User: The target is a bacterial anti-sigma factor antagonist.

Target sequence: MNITIQKSNDMVLVSIEGNIESTTIRPFTDEIENILNYNKNVRIDLAAAHYIDSSGIRALLTLMKKLKENGKTLVIINSSENIKRILQLSSLQEVLKFS

Starting nanobody, numbered sequentially along the chain: QVQLQESGGGLVAAGGSLRLSCAASGNLSSFGAVGWYRQAPGKERELVASIILDVLELYADSVKGRFTISRDNAKNTVYLAMASLKPEDTAVYYCAASTEISGFLRGSSKQPGAYWGQGTQVTVSS

Modelled complex:
């Protein structure tokens, strides 16, 4: 997976390219502490992401929980229909914010 | 096959506290969701608290702020700490575990394919 982090005065944009799964997740999990250290609201751009498994879901929930502990939000943007379907089958729209 | 065994139930006065334990015969971390359900007489079983993917803790609105779910991986045990107990908390409490997370996220009363304990009675006197 490829990950790009862009920060502004009011948010951090994290763009993910490729599959989000146990064999590819390490670049994202290695960045979690850096993302948290910006102390800003976070948007995850999934426009170039094609698949997510339970390891990817766990990583997103971990980031969301840690952001919430600091009063910050996680929002997922530009999800493909395939990613949306996978997350809906797991009922993750009940806990994750999408736009 | 995993077996779940609840303990720690009993009779307690309103305002009191109890701690339920759920010991598993198998590795609980292999499940996507573990949680506690309860069933009062004449009512459907309802989800009380759950741990999703070892990360997210969820609670029913009726118990938020009073109950705390936790786990001890070394002891392969899930706990439900119950404080400020009310007579309406009177029920049989069941431990549940599943590889599927969706029903626990939705708060569904039924969990097809989940493993269930035998239940432990909690009675809160007024």
């Amino acid at each position: 997976m490829n990950i790009t982090i862009q920060k502004s005065n009011d948010m951090v944009l994290v763009s993910i390219e490729g599959n989000i799964e146990s064999t590819t997740i390490r670049p994202f999990t290695d960045e979690i502490e850096n993302i948290l250290n910006y102390n800003k609201n976070v948007r995850i751009d999934l426009a170039a992401a094609h698949y997510i498994d339970s390891s990817g879901i766990r990583a997103l929930l971990t980031l969301m929980k840690k952001l919430k502990e600091n009063g910050k939000t996680l929002v997922i943007i530009n999800s493909s229909e395939n990613i949306k379907r996978i997350l809906q089958l797991s009922s993750l729209q009940e806990v994750l914010k999408f736009s | 096959q995993v077996q779940l065994q609840e303990s720690g139930g009993g009779l307690v006065a309103a305002g009191g506290s109890l701690r339920l334990s759920c010991a598993a015969s198998g590795n609980l971390s292999s499940f996507g969701a573990v949680g506690w359900y309860r069933q009062a007489p004449g009512k459907e079983r309802e989800l009380v608290a759950s741990i999703i993917l070892d990360v997210l803790e969820l609670y029913a609105d009726s118990v938020k702020g009073r109950f705390t779910i936790s786990r001890d991986n070394a002891k392969n045990t899930v706990y439900l700490a119950m404080a400020s107990l009310k007579p309406e908390d009177t029920a049989v409490y069941y431990c549940a575990a599943s590889t599927e997370i969706s029903g626990f996220l939705r708060g569904s009363s039924k969990q097809p394919g989940a493993y269930w304990g035998q239940g432990t009675q909690v009675t809160v006197s007024s």

Reply: Every structure and binding outcome here comes from prediction rather than measurement.

User: The first step puts S108Y and Q111P into the nanobody. Is binding better afterward, or not?

Reply: It's predicted to be worse. Neither CDR3 position touches the target steadily to begin with, yet the variant has no reliable docked position. A change in loop shape is possible, but the contacts don't explain the loss. The starting design remains the reference.

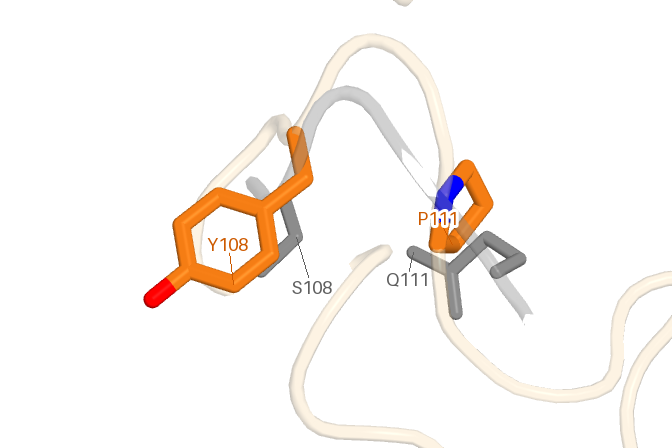
S108Y and Q111P, with old side chains gray and new ones orange; target residues, blue in these close-ups, are too distant to appear. Here and below, any dashes link polar atoms that lie close in one sampled model; the discussion ignores those that don't recur across predictions.

User: Should L53I with I101P and R106Y be considered a gain-of-binding variant?

Reply: No, it's predicted to lose a great deal of binding. In the reference, L53 of CDR2 rests against the target's I57 and R58, and its backbone hydrogen-bonds to R58. In CDR3, I101 lies against target S90, while R106 hydrogen-bonds to S91. With both loops altered, no dependable arrangement emerges, and no single substitution can be blamed.

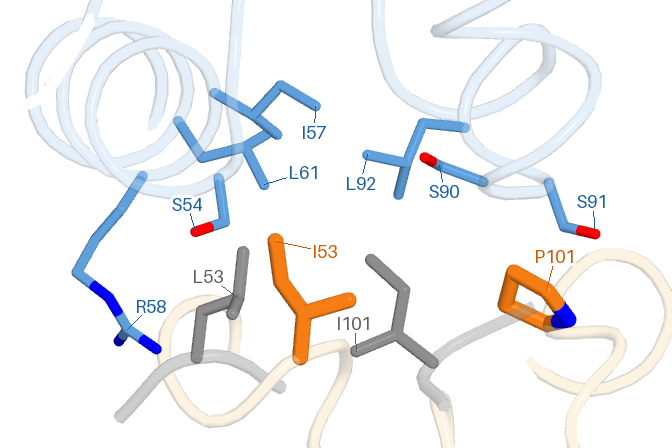
L53I and I101P beside target I57, R58, S90 and S91.

User: How do V55I, L58F and S102R change affinity for the target?

Reply: They probably lower it sharply. Nanobody V55 sits against the target's helical R58, L61 and T62, with a backbone hydrogen bond to K65. Nanobody S102 touches target S90, and L58 has no stable partner. All three side chains grow, so crowding is plausible, but the modelled complex is too uncertain to show it.

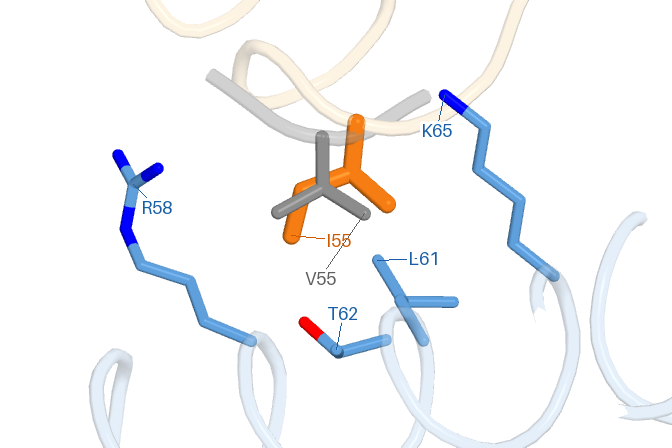
V55I beside target R58, L61, T62 and K65.

User: Is binding better after L53E, V55A and L105F?

Reply: No, the prediction is much worse, with no trustworthy placement. Glutamate brings a charge near the target's hydrophobic I57, and alanine offers less surface to its L61. Phenylalanine replaces a CDR3 leucine that contacts target S91, L92 and V95. Any of these could disturb the fit.

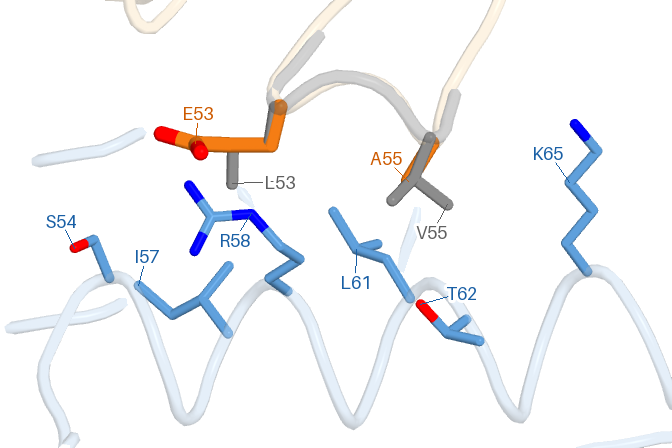
L53E and V55A overlaid on the reference pose, near target I57, R58, L61 and T62.

User: Does pairing just L53I and S102R make a gain-of-binding variant?

Reply: No, a heavy loss is predicted, and the docking is again uncertain. Isoleucine branches closer to the backbone than leucine, which might alter the fit against target I57 and R58. Arginine puts a long, charged chain where a small serine meets target S90. Both have appeared in earlier losses, but neither alone.

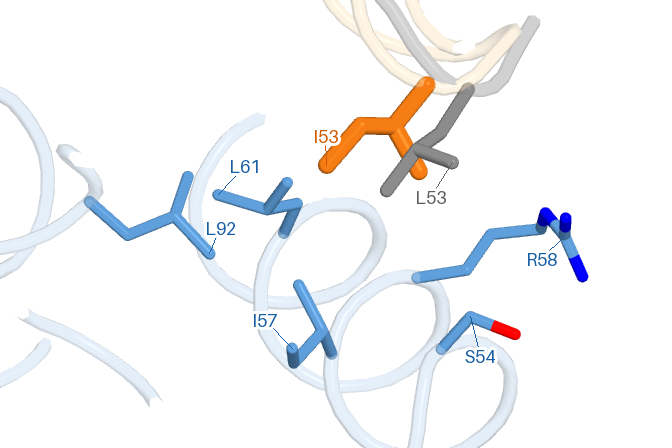
L53I near target I57, R58 and L61.

User: What do V55T, S102T and L105V do to affinity?

Reply: They probably lower it. Threonine keeps valine's shape but brings a hydroxyl toward the target's L61, which may suit that hydrophobic surface poorly. The other substitutions add a methyl beside target S90 and shorten the side chain facing L92 and V95. Without a credible pose, their effects can't be separated.

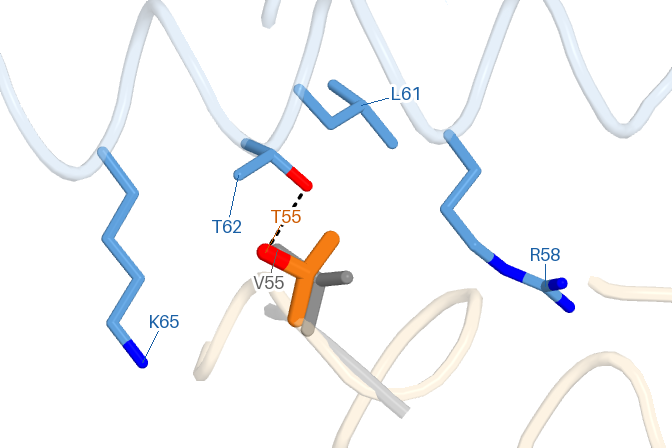
V55T next to target R58, L61, T62 and K65.

User: Is binding better with S102Y and R106L, or not?

Reply: Not better; it's predicted to be far worse. Leucine's side chain cannot make the hydrogen bond that R106 offers target S91, and tyrosine needs much more room beside S90 than serine does. Both are possible causes, though the variant settles into no convincing complex.

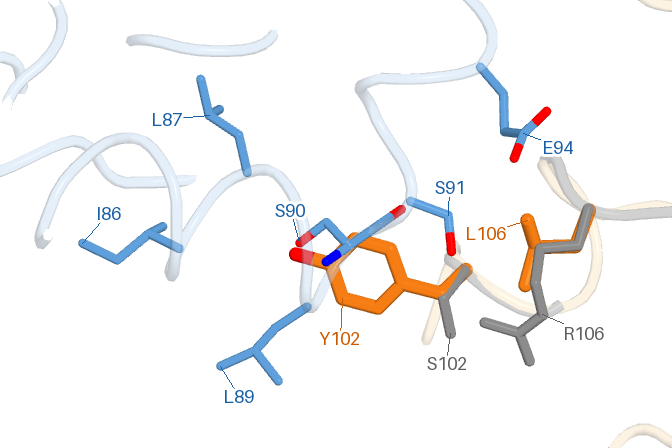
S102Y and R106L superimposed on the reference pose, near target S90, S91 and E94.

User: Should L56P with I101E count as a gain-of-binding variant?

Reply: No, predicted binding drops steeply. Nanobody L56 normally leans on the target's V95, and proline both shortens that side chain and constrains the CDR2 backbone. Glutamate puts a charge where isoleucine meets target S90. Lost hydrophobic contact may be responsible, but the new contacts can't be read reliably.

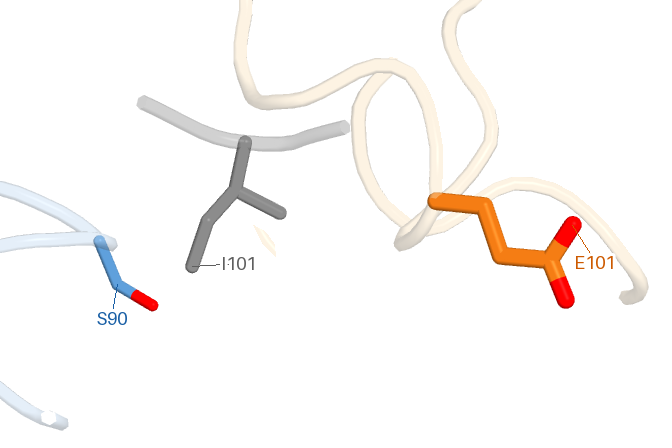
I101E laid onto the reference pose beside target S90.

User: How do V55A and R106A change affinity?

Reply: They probably reduce it greatly. One alanine trims the side chain lying on target R58, L61 and T62, and the other removes the polar group that reaches toward S91. The nanobody has no well-defined position afterward, perhaps because both loops lose support together.

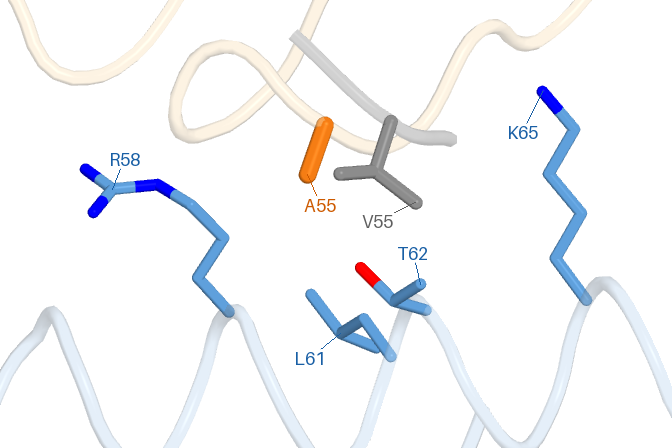
V55A facing target R58, L61, T62 and K65.

User: Is binding better after L53F, V55F and I101V?

Reply: No, it's modelled as much worse. Two aromatic rings replace the aliphatic side chains along the target helix carrying I57, R58 and L61, while the residue beside target S90 shrinks. The rings may be hard to accommodate together, though the docking is too doubtful to say. The starting design is still the reference.

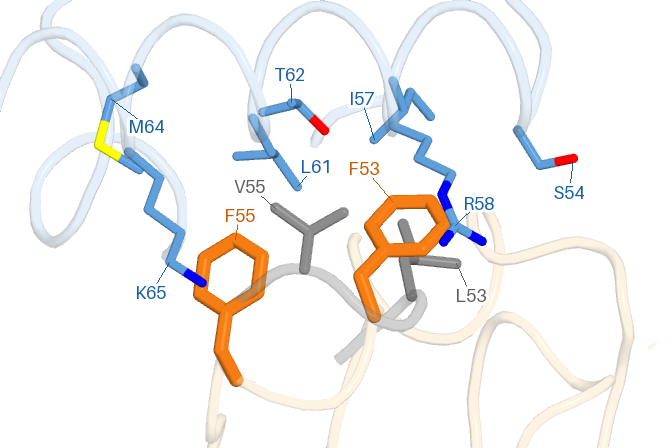
L53F and V55F along target I57, R58, L61, T62 and K65.

User: Is L53Y with L58T and S102Q a gain-of-binding variant?

Reply: No, predicted binding is about neutral. Nanobody Y53 touches target I57, L61 and L92 but gives up the contact and backbone hydrogen bond with R58. Nanobody Q102 trades target S90 for S91 and hydrogen-bonds to E94, while T58 makes no lasting contact.

Elsewhere, nanobody R106 gains a salt bridge to target E94 and L56 reaches M64, but V55 loses T62, L105 loses S91, and I101 shifts from S90 to S91. The exchanges seem to cancel, so the reference stays. Evidently, larger side chains can fit at 53 and 102.

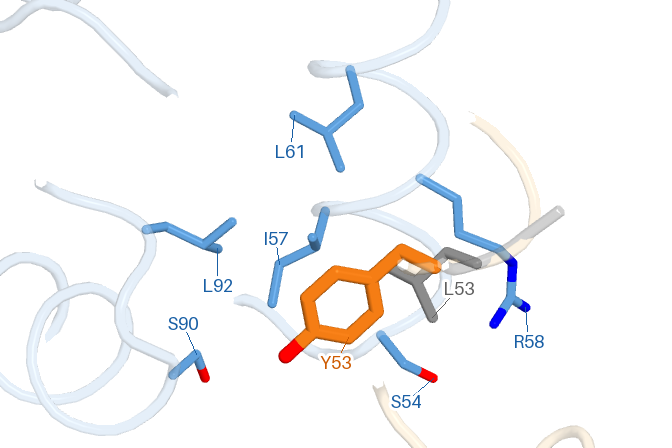
L53Y among target I57, R58, L61 and L92.

User: How do I101M and S102A change affinity for the target?

Reply: They probably raise it. Nanobody A102 keeps serine's contact with target S90, so the hydroxyl appears dispensable. M101 only grazes S90 and L92, whereas isoleucine sat firmly on S90. The clearer additions are in CDR2, where L56 meets target M64 and E57 forms a salt bridge with target K65. The paired substitutions may let the whole nanobody seat better. This variant becomes the reference.

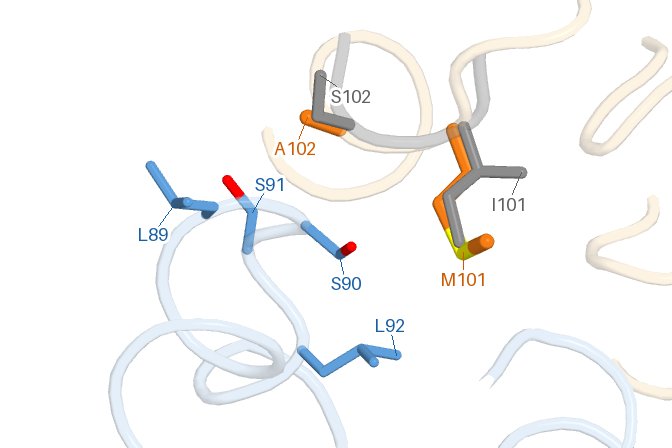
I101M and S102A near target S90, S91 and L92.

User: Is binding better after adding G32E and L105V, or not?

Reply: Better, yes, by prediction. Position 32 in CDR1 goes from no steady contact to just brushing target S54. V105 keeps target S91 and touches E94, giving up leucine's contacts with L92 and V95, while nanobody M101 now settles against L92. The shorter valine may leave methionine room, though G32E could also contribute. L105V was part of an earlier loss, so its company seems to matter. Both substitutions join the reference.

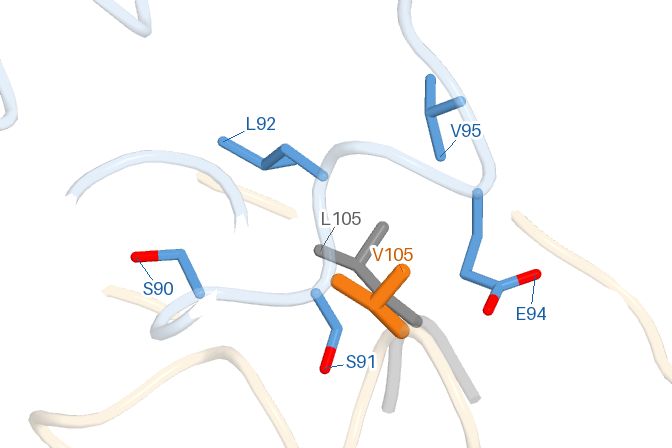
L105V beside target S91, L92, E94 and V95.

User: Should adding D54W, R106N and Q111P be considered a gain of binding?

Reply: Yes, it's a predicted gain. In the current reference, nanobody R106 forms a salt bridge with target E94. The shorter, neutral asparagine hydrogen-bonds to S91 instead, a suitable partner on that target loop. Nanobody positions 54 and 111 have no consistent target contact before or after, so the contacts leave their role unexplained, and asparagine can't take sole credit. All three carry forward.

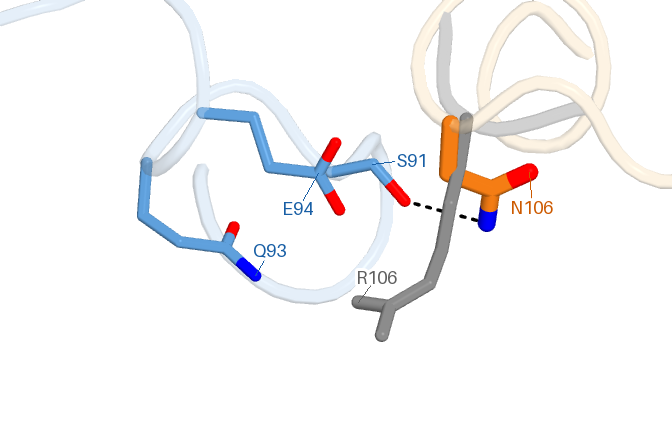
R106N near target S91, Q93 and E94.

User: How do E57Y and N106S change affinity?

Reply: They probably lower it a lot. Nanobody Y57 only skims target K65, losing glutamate's salt bridge, and S106 only skims S91, losing asparagine's hydrogen bond. Nanobody L56 and L58 also lose their respective contacts with target M64 and V95. A new backbone hydrogen bond from A102 to target S91 and a V105 contact with L92 apparently can't compensate. The reference is unchanged.

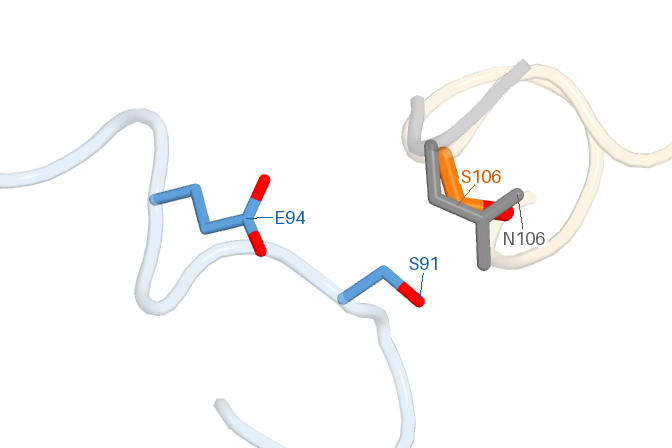
N106S near target S91 and E94.

User: Is binding better after V105H and N106H?

Reply: No, it's predicted to be far worse. Nanobody H105 still touches target S91, as valine does, but H106 drops the hydrogen bond to S91 and only faintly contacts E94. Nanobody A102 also comes away from target S90. Two neighboring rings may fit poorly against this loop. Neither substitution is kept.

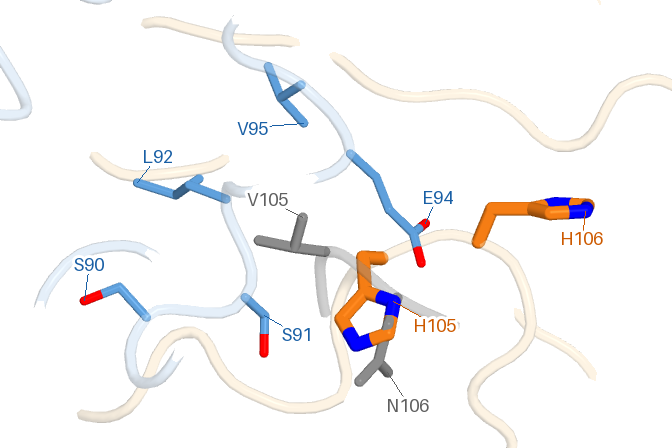
V105H and N106H beside target S90, S91 and E94.

User: Which design is best overall?

Reply: The one carrying G32E, D54W, I101M, S102A, L105V, R106N and Q111P. It's predicted to bind far better than the start, with a confidently modelled interface.

Final sequence: QVQLQESGGGLVAAGGSLRLSCAASGNLSSFEAVGWYRQAPGKERELVASIILWVLELYADSVKGRFTISRDNAKNTVYLAMASLKPEDTAVYYCAASTEMAGFVNGSSKPPGAYWGQGTQVTVSS

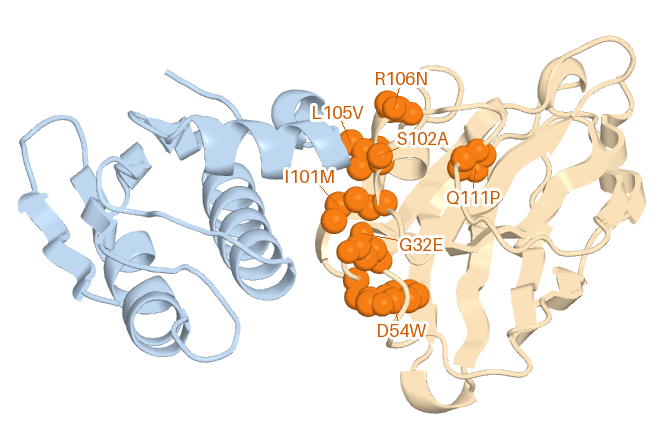
The final complex, with the target pale blue, the nanobody pale orange and the substituted side chains as orange spheres.

User: What does this target want from a binder?

Reply: The predictions favor a largely hydrophobic CDR2 along the target's helices. Nanobody L53 covers target I57 and R58, V55 covers R58, L61 and T62, and their backbones hydrogen-bond to R58 and K65 respectively. Nanobody L56 meets target L61, M64 and V95, with L58 also on V95. An acidic residue at nanobody position 57 complements target K65.

In CDR3, they favor a flexible hydrophobic methionine at 101 against target S90 and L92, a small alanine at 102 against S90, and a compact valine at 105 against S91. Position 106 does best with a hydrogen-bonding partner for target S91, here asparagine.

They disfavor giving up the K65 salt bridge and S91 hydrogen bond together, or placing histidines at both 105 and 106. Every variant that replaces nanobody V55, or puts proline or glutamate at 101, also fares worse. Because substitutions always come in groups, these preferences are firmer for the combinations than for any single residue.